User: Here is the target, a RiboL-PSP-HEPN domain-containing protein from Bacteroidota: MVYTEDNELFQTFKYEKDGTTYLLPEPDPIVIYFDTARNNYRQIKDLREEIFKTLKMFDQNLGATMGNFYWYFSIVSSYTIFLFLSIEAFINKSIPKDYEYRRPVQDKKIEVYNKFQVQRNIDFIEKLKVILPEITGKNFVAEHTHKFEQIKKLKLFRDEVVHTKSFEGDNVPNFYENLYVMSLDFEFEKTLLYVRDFINYYQPNLIEECQCGRD

And here is the starting 72-residue minibinder: SERYERVRASLDSPAKRRLLERHYREMRAFAEGAARALGAYLPDPEEADEFQDNFVDVMEHPFLSFAAVILH

Co-folded model of the target and the binder:
Amino acid sequence: MVYTEDNELFQTFKYEKDGTTYLLPEPDPIVIYFDTARNNYRQIKDLREEIFKTLKMFDQNLGATMGNFYWYFSIVSSYTIFLFLSIEAFINKSIPKDYEYRRPVQDKKIEVYNKFQVQRNIDFIEKLKVILPEITGKNFVAEHTHKFEQIKKLKLFRDEVVHTKSFEGDNVPNFYENLYVMSLDFEFEKTLLYVRDFINYYQPNLIEECQCGRD
Amino acid sequence: SERYERVRASLDSPAKRRLLERHYREMRAFAEGAARALGAYLPDPEEADEFQDNFVDVMEHPFLSFAAVILH
Repeated sequence: MVYTEDNELFQTFKYEKDGTTYLLPEPDPIVIYFDTARNNYRQIKDLREEIFKTLKMFDQNLGATMGNFYWYFSIVSSYTIFLFLSIEAFINKSIPKDYEYRRPVQDKKIEVYNKFQVQRNIDFIEKLKVILPEITGKNFVAEHTHKFEQIKKLKLFRDEVVHTKSFEGDNVPNFYENLYVMSLDFEFEKTLLYVRDFINYYQPNLIEECQCGRD
Repeated sequence: SERYERVRASLDSPAKRRLLERHYREMRAFAEGAARALGAYLPDPEEADEFQDNFVDVMEHPFLSFAAVILH
């Protein structure tokens, strides 16, 4: 471990290659994933505007519209995946190594989950509503219900991106209409800020604010 | 894909078919690369496989629908 000039404890790990030992800083995946999503958000805004600009012109340009569309959807997918990963990485880090989750089930049985079983088998919403408050003594869901509702919308959108459902048939004009409408109408900035607020509620100042004060 | 060939066959000029083929190849190459790159971050291998398959189809289907409208 290494102290910085600000006297903060900085985690390091050893990496050995060809007989040389290096001390590498341990990056925080929560911050990395969040910042990736934040960078994607910037691209989403500009690219969305280009899609609508192309559609408003009275010539329909196939190359420009298709290029903007698949870049847009790729960047939206990246934003969604990485923003949700930042939440999952935070939850997983928050669970103590020796934690046991005791879950009452039907017939007066109790299921017992260790840390790894919680990570793999317990539903995302249950982790936010039950497990984090049990571990921390603090309850973001109860204190910030409207921000939690937006995080639930992120979970739904992430599920549509990963587990995409399609329709096929004469009476269904587009296979993926709901996904595209969600990708155009999703509240990217609000969701980004509310995820930051969620993480920082439990671990103050983990996610740094933008220098402009808007991120 | 069968959908690609149907759209291609419906076009009434070689220039339109060449334009479709070029953009289709570009879309496919991009979509397959992006699917691999993003899917590698999904820790559940079943979700990663599903996403990679879905992402290409999500790109291809509306691309072909939009191309059919614009090129006709």

Where do they meet?

Reply: The binder's second and third helices cover a largely hydrophobic, helical surface involving target Leu62 to Phe82, Arg158 to Thr164 and Phe175 to Tyr180. All structures and outcomes here are predictions, with no binding measurements behind them. Each mutant is compared with the parent sequence, the best design so far.

User: What does Y41A/V58A do?

Reply: Binder Tyr41 rests on target Phe82, and binder Val58 sits among target Phe73, Thr164, Tyr176, Leu179 and Tyr180. The mutant is far inferior by the score and has no reliable pose. Alanines probably leave hydrophobic space unfilled.

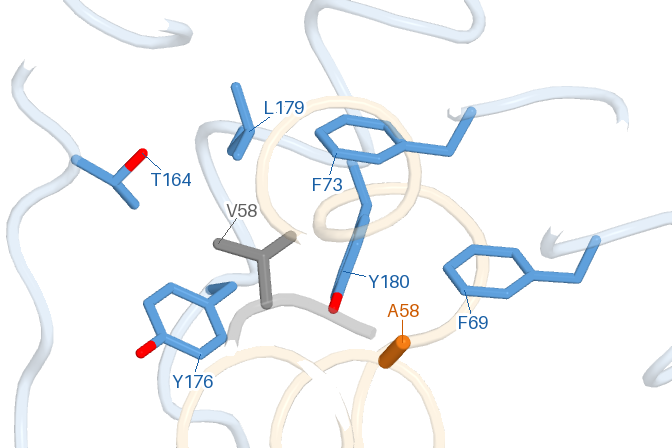
V58A overlaid on the parent's pose near Phe73, Tyr176 and Tyr180, with the old side chain gray, the new orange and target residues blue. Only one of the repeated predictions is pictured each time, with dashes for its possible hydrogen bonds; some don't hold up in repeat predictions, and the text doesn't count them.

User: And F30H/V58I?

Reply: Binder Phe30 lies against target Tyr70, Trp71 and Ser74, while Val58 occupies that aromatic pocket. By the score this is inferior, and its placement is uncertain. Histidine may be too polar, or isoleucine too bulky.

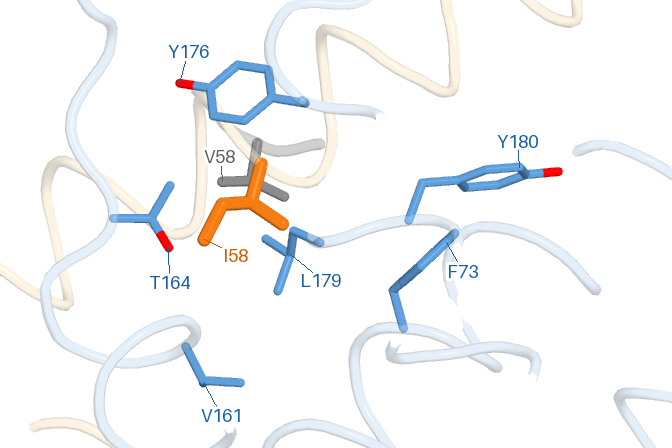
V58I among target Phe73, Tyr176, Leu179 and Tyr180.

User: What about D57V/H61L?

Reply: Binder Asp57 hydrogen-bonds to target Tyr176, and binder His61 touches target Phe175 and Tyr176. The pair proves inferior by the score. No dependable pose emerges, so the missing hydrogen bond is only a possible cause.

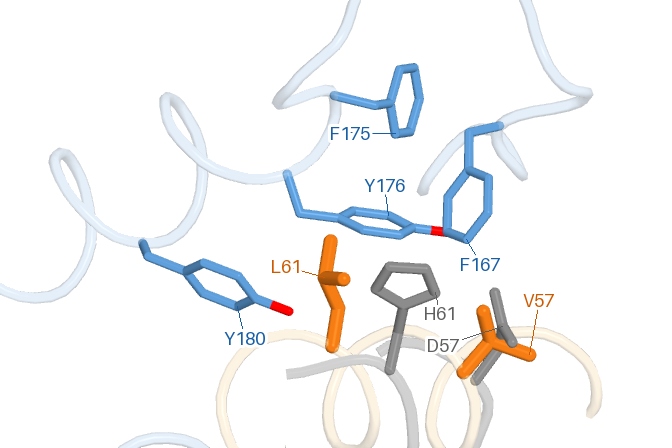
D57V and H61L beside target Phe175, Tyr176 and Tyr180.

User: How does E26Y/F66Q fare?

Reply: Binder Glu26 has no lasting contact, whereas binder Phe66 leans on target Met66. The result is far inferior by the score, without a trustworthy pose. Glutamine may suit that nonpolar patch poorly, though the new tyrosine could also contribute.

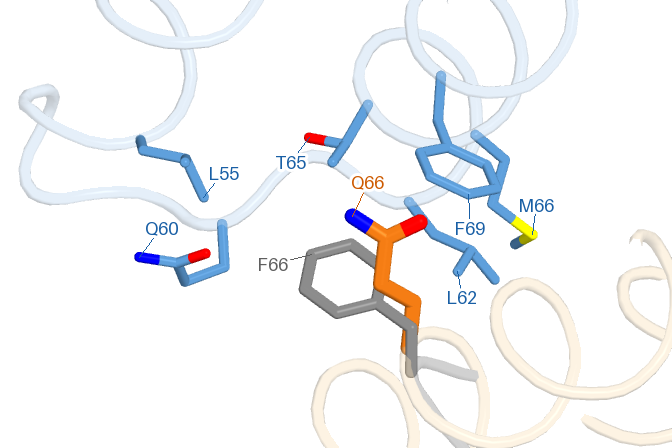
F66Q overlaid on the parent's pose near target Leu55, Thr65 and Met66.

User: What happens with H23E/P62A?

Reply: Binder His23 touches target Leu62 and Gly63, and binder Pro62 meets target Tyr180. This mutant is far superior by the score and becomes the parent sequence. Glu23 retains the Leu62 contact, while Ala62 reaches target Phe69 and adds a backbone hydrogen bond to Tyr180. Binder Phe51 also gains a backbone bond with target Val162. Removing proline frees an amide and may relax the helix, but neither mutation is tested alone.

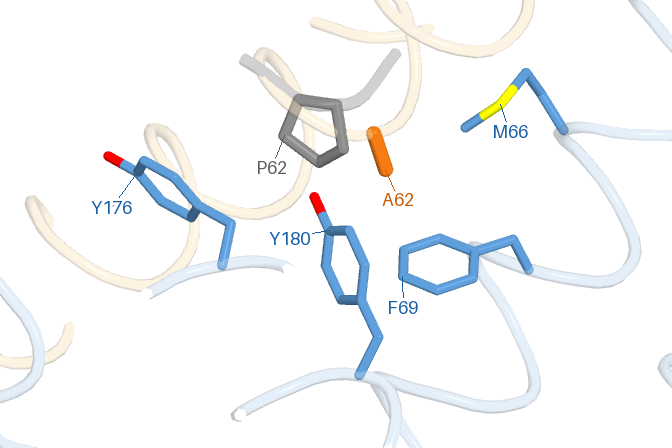
P62A beside target Phe69 and Tyr180.

User: How about E23S/N54H?

Reply: Binder Glu23 touches target Leu62, and binder Asn54 hydrogen-bonds to the backbone of target Val161 and Thr164. The score rates this inferior. Ser23 only grazes the target, and His54 bonds to the backbone of target Glu160 instead. A ring probably cannot reproduce the small amide's bonding pattern.

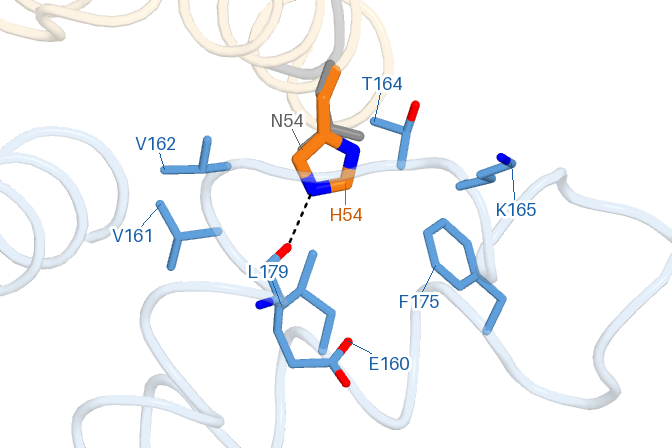
N54H near target Glu160, Val161 and Thr164.

User: And M27L/E50D?

Reply: Binder Met27 contacts target Tyr70, and binder Glu50 hydrogen-bonds to target His163. It comes out inferior by the score. Leu27 still meets Tyr70, but Asp50 trades His163 for a salt bridge with target Lys165, and binder Met59 loses target Phe69. The new charge pair apparently fails to compensate.

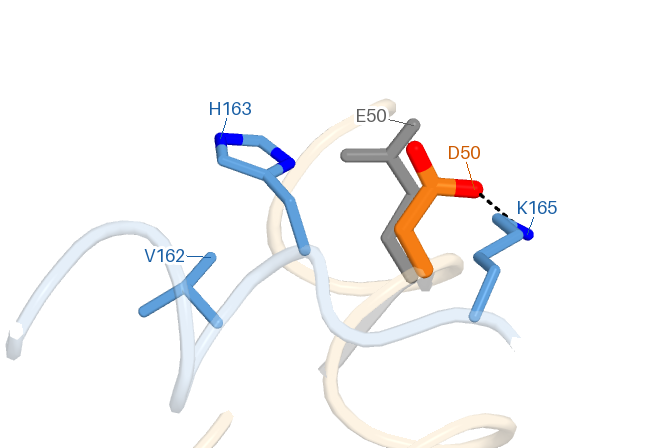
E50D near target His163 and Lys165.

User: What comes of F51V/N54Q?

Reply: Binder Phe51 lies on target Ile81, Val161 and Val162, next to Asn54 and its backbone bonds. The mutant is far inferior by the score and cannot be placed reliably. Valine likely covers too little surface, and glutamine may overshoot asparagine's partners.

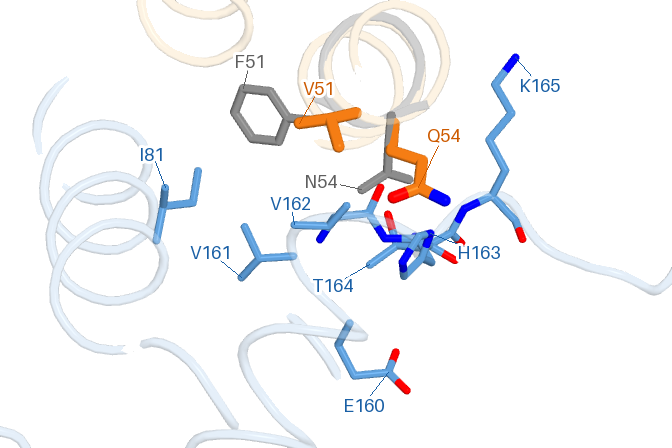
F51V and N54Q overlaid on the parent's pose near target Ile81, Val161 and Val162.

User: What about F30A/A62I?

Reply: Binder Phe30 covers target Tyr70, Trp71 and Ser74, and binder Ala62 sits by target Phe69 and Tyr180. By the score, it is inferior. Ala30 keeps only Tyr70, through packing and a backbone bond. Ile62 adds target Met66 but loses the hydrogen bond to Tyr180. Either the missing ring or the added bulk could be responsible.

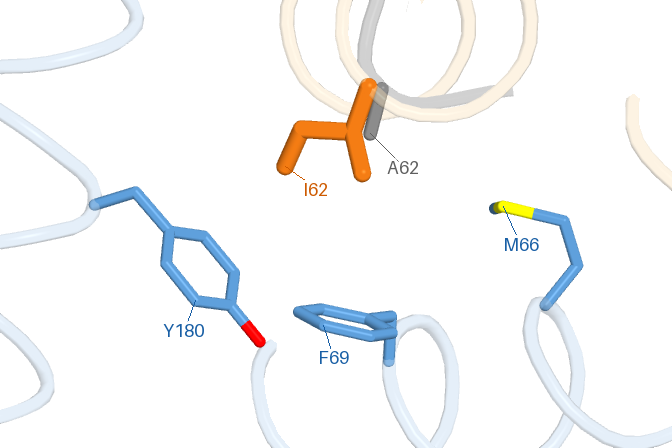
A62I among target Met66, Phe69 and Tyr180.

User: How does E47N/E50N do?

Reply: Binder Glu47 forms a salt bridge with target Arg158, and both glutamates hydrogen-bond to target His163. This pairing is inferior by the score. Asn47 hardly reaches the target, and Asn50 touches His163 without bonding. Shorter, neutral side chains seem unable to sustain this polar edge.

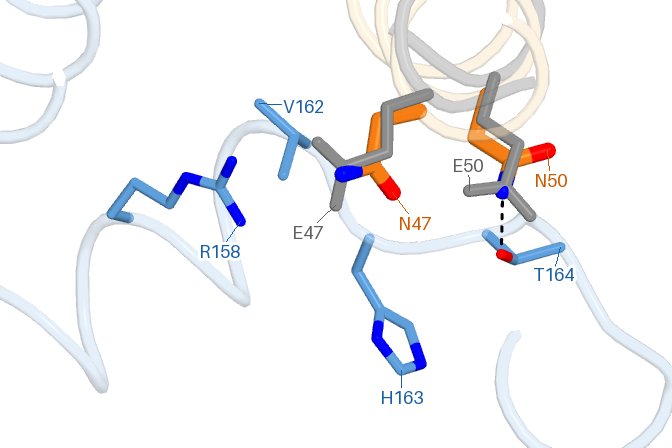
E47N and E50N near target Arg158 and His163.

User: And A34I/L42F?

Reply: Binder Ala34 brushes target Ser74, and Leu42, in a binder loop, rests on target Val162. The mutant is superior by the score, so both mutations join the parent sequence. Ile34 remains marginal, while Phe42 spans target Ile81 and Val162. Binder Leu38 also gains Ile81, although Glu47 lets go of target Val162 and His163. Fuller hydrophobic coverage is a plausible reason, but the two effects cannot be separated.

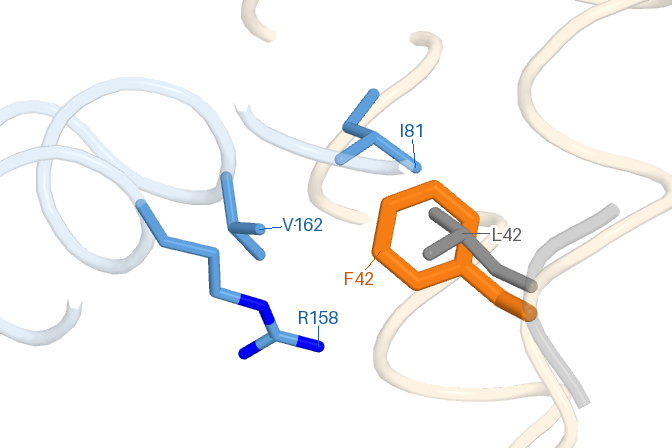
L42F beside target Ile81, Arg158 and Val162.

User: What does F55Q/L71I do?

Reply: Binder Phe55 lies across target Phe73, Ser74 and Ser77, and binder Leu71 meets target Leu62. The score marks it far inferior. Gln55 keeps Phe73 and hydrogen-bonds to Ser77 but loses Ser74, while Ile71 scarcely reaches Leu62. A polar bond probably cannot repay the lost packing.

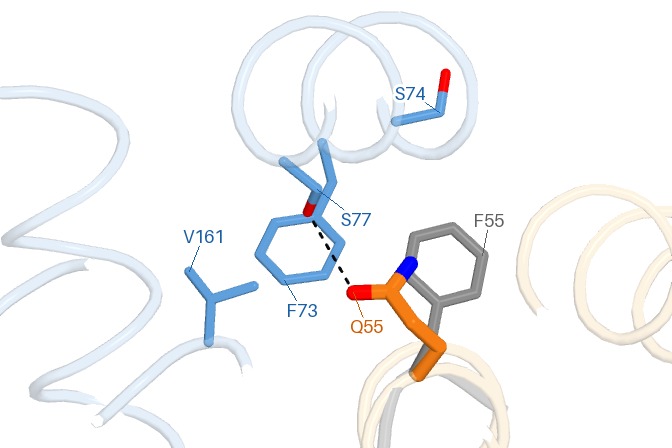
F55Q near target Phe73, Ser74 and Ser77.

User: What about E23S/N54H on this parent sequence?

Reply: Binder Glu23 still touches target Leu62. Binder Asn54 keeps its backbone bonds and now also lies against target Val162 and His163. Here the mutant is far inferior by the score. Ser23 has no steady partner, His54 again switches to target Glu160, and binder Phe51 loses its backbone bond with Val162. Histidine may disturb the whole local network.

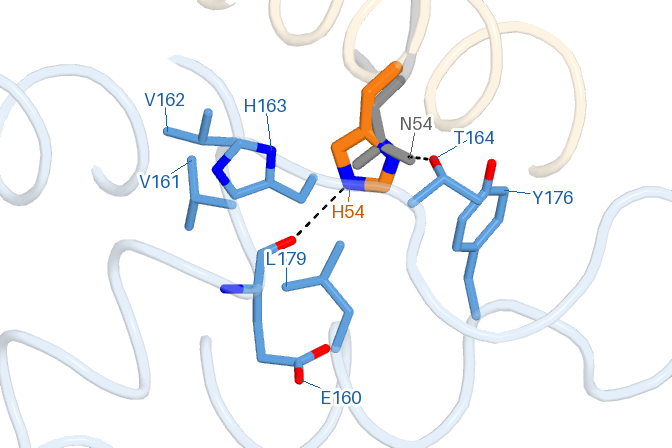
N54H near target Glu160, Val162 and His163.

User: And E23Q/L38V?

Reply: Besides binder Glu23 on target Leu62, this alters binder Leu38, which contacts target Ser77, Ser78 and Ile81. It is far inferior by the score. Gln23 holds Leu62, but Val38 retains only Ile81. Valine's shorter reach and weaker helix preference may matter, as may the lost charge.

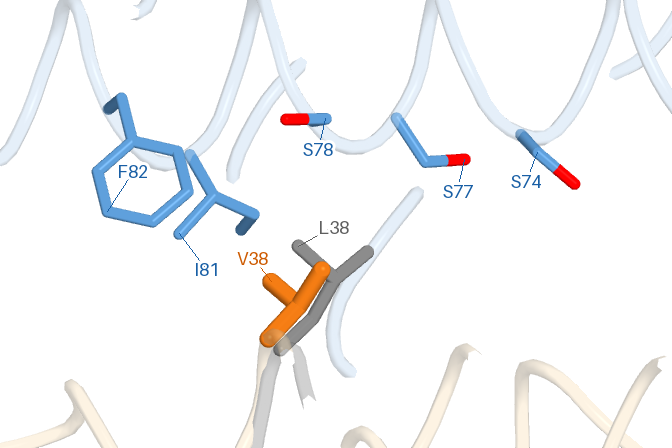
L38V near target Ser77, Ser78 and Ile81.

User: How does N54D/V58A turn out?

Reply: Binder Asn54 bonds to target Val161 and Thr164, and binder Val58 nestles among target Phe73, Tyr176, Leu179 and Tyr180. The score puts the mutant far inferior, and no credible pose forms. Aspartate cannot donate asparagine's side-chain hydrogen bonds, and alanine likely underfills the pocket.

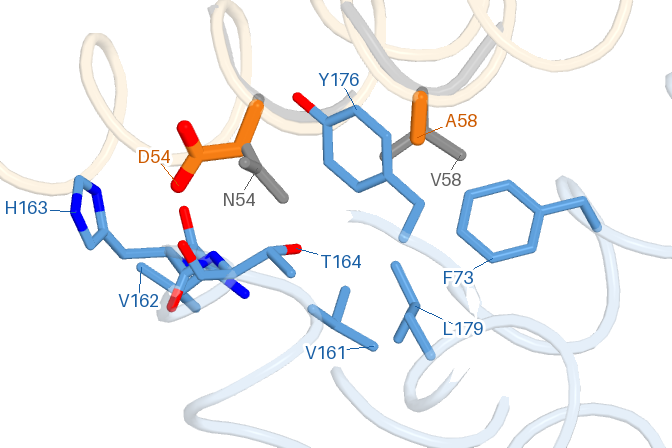
N54D and V58A overlaid on the parent's pose near target Phe73, Val161 and Thr164.

User: What about N54D/F66V?

Reply: Binder Asn54 has those same bonds, and binder Phe66 now contacts target Leu55, Phe58, Thr65 and Met66. This too is far inferior by the score, with its pose unresolved. A charge facing backbone carbonyls could be costly, as could shrinking the ring to valine.

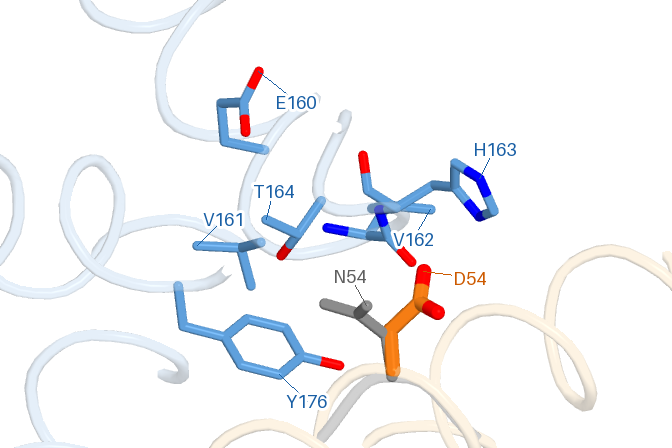
N54D overlaid on the parent's pose near target Val161, Val162 and Thr164.

User: And F63I/I70V?

Reply: Binder Phe63 touches target Leu62 and Met66, and binder Ile70 touches target Leu62 and Thr65. The two designs are about level by the score, so the parent sequence stays. Ile63 contacts target Met66 and Tyr70, while Val70 only skims target Gln60. This end seems to tolerate some hydrophobic reshuffling.

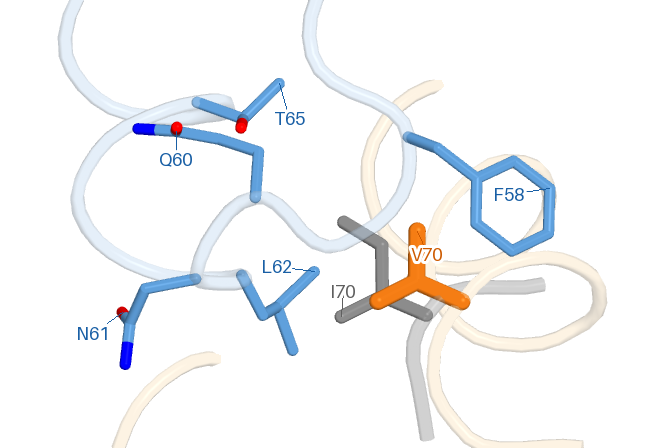
I70V near target Gln60, Leu62 and Thr65.

User: Which design is best overall?

Reply: The one carrying H23E/A34I/L42F/P62A, far superior to the start by the score and with a confidently predicted interface: SERYERVRASLDSPAKRRLLEREYREMRAFAEGIARALGAYFPDPEEADEFQDNFVDVMEHAFLSFAAVILH

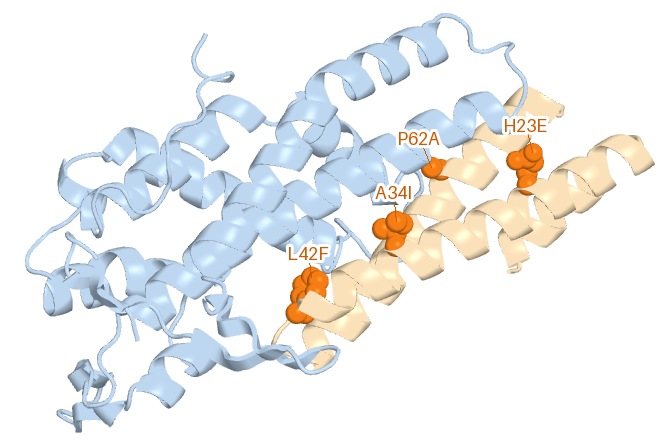
The final complex, with the target pale blue, the binder pale orange and side chains changed from the start as orange spheres.

User: What does this target want from a binder?

Reply: Mutations come in pairs, so individual preferences are inferred. The predictions favor broad hydrophobic coverage: binder Phe30 on target Tyr70 and Trp71, Leu38, Phe42 and Phe51 around target Ile81, Phe55 on target Phe73, and Phe66 on target Met66. Valine suits binder position 58 in the pocket by target Tyr176 and Tyr180, with a small, helix-friendly alanine at 62.

Among polar residues, they favor binder Asn54 bonding to the target backbone at Val161 and Thr164, Glu47 pairing with target Arg158, and glutamate at binder positions 23 and 50. Binder positions 63 and 70 appear more forgiving. The predictions argue against shrinking the main hydrophobic side chains, making them polar, or replacing Asn54, even with a close chemical relative.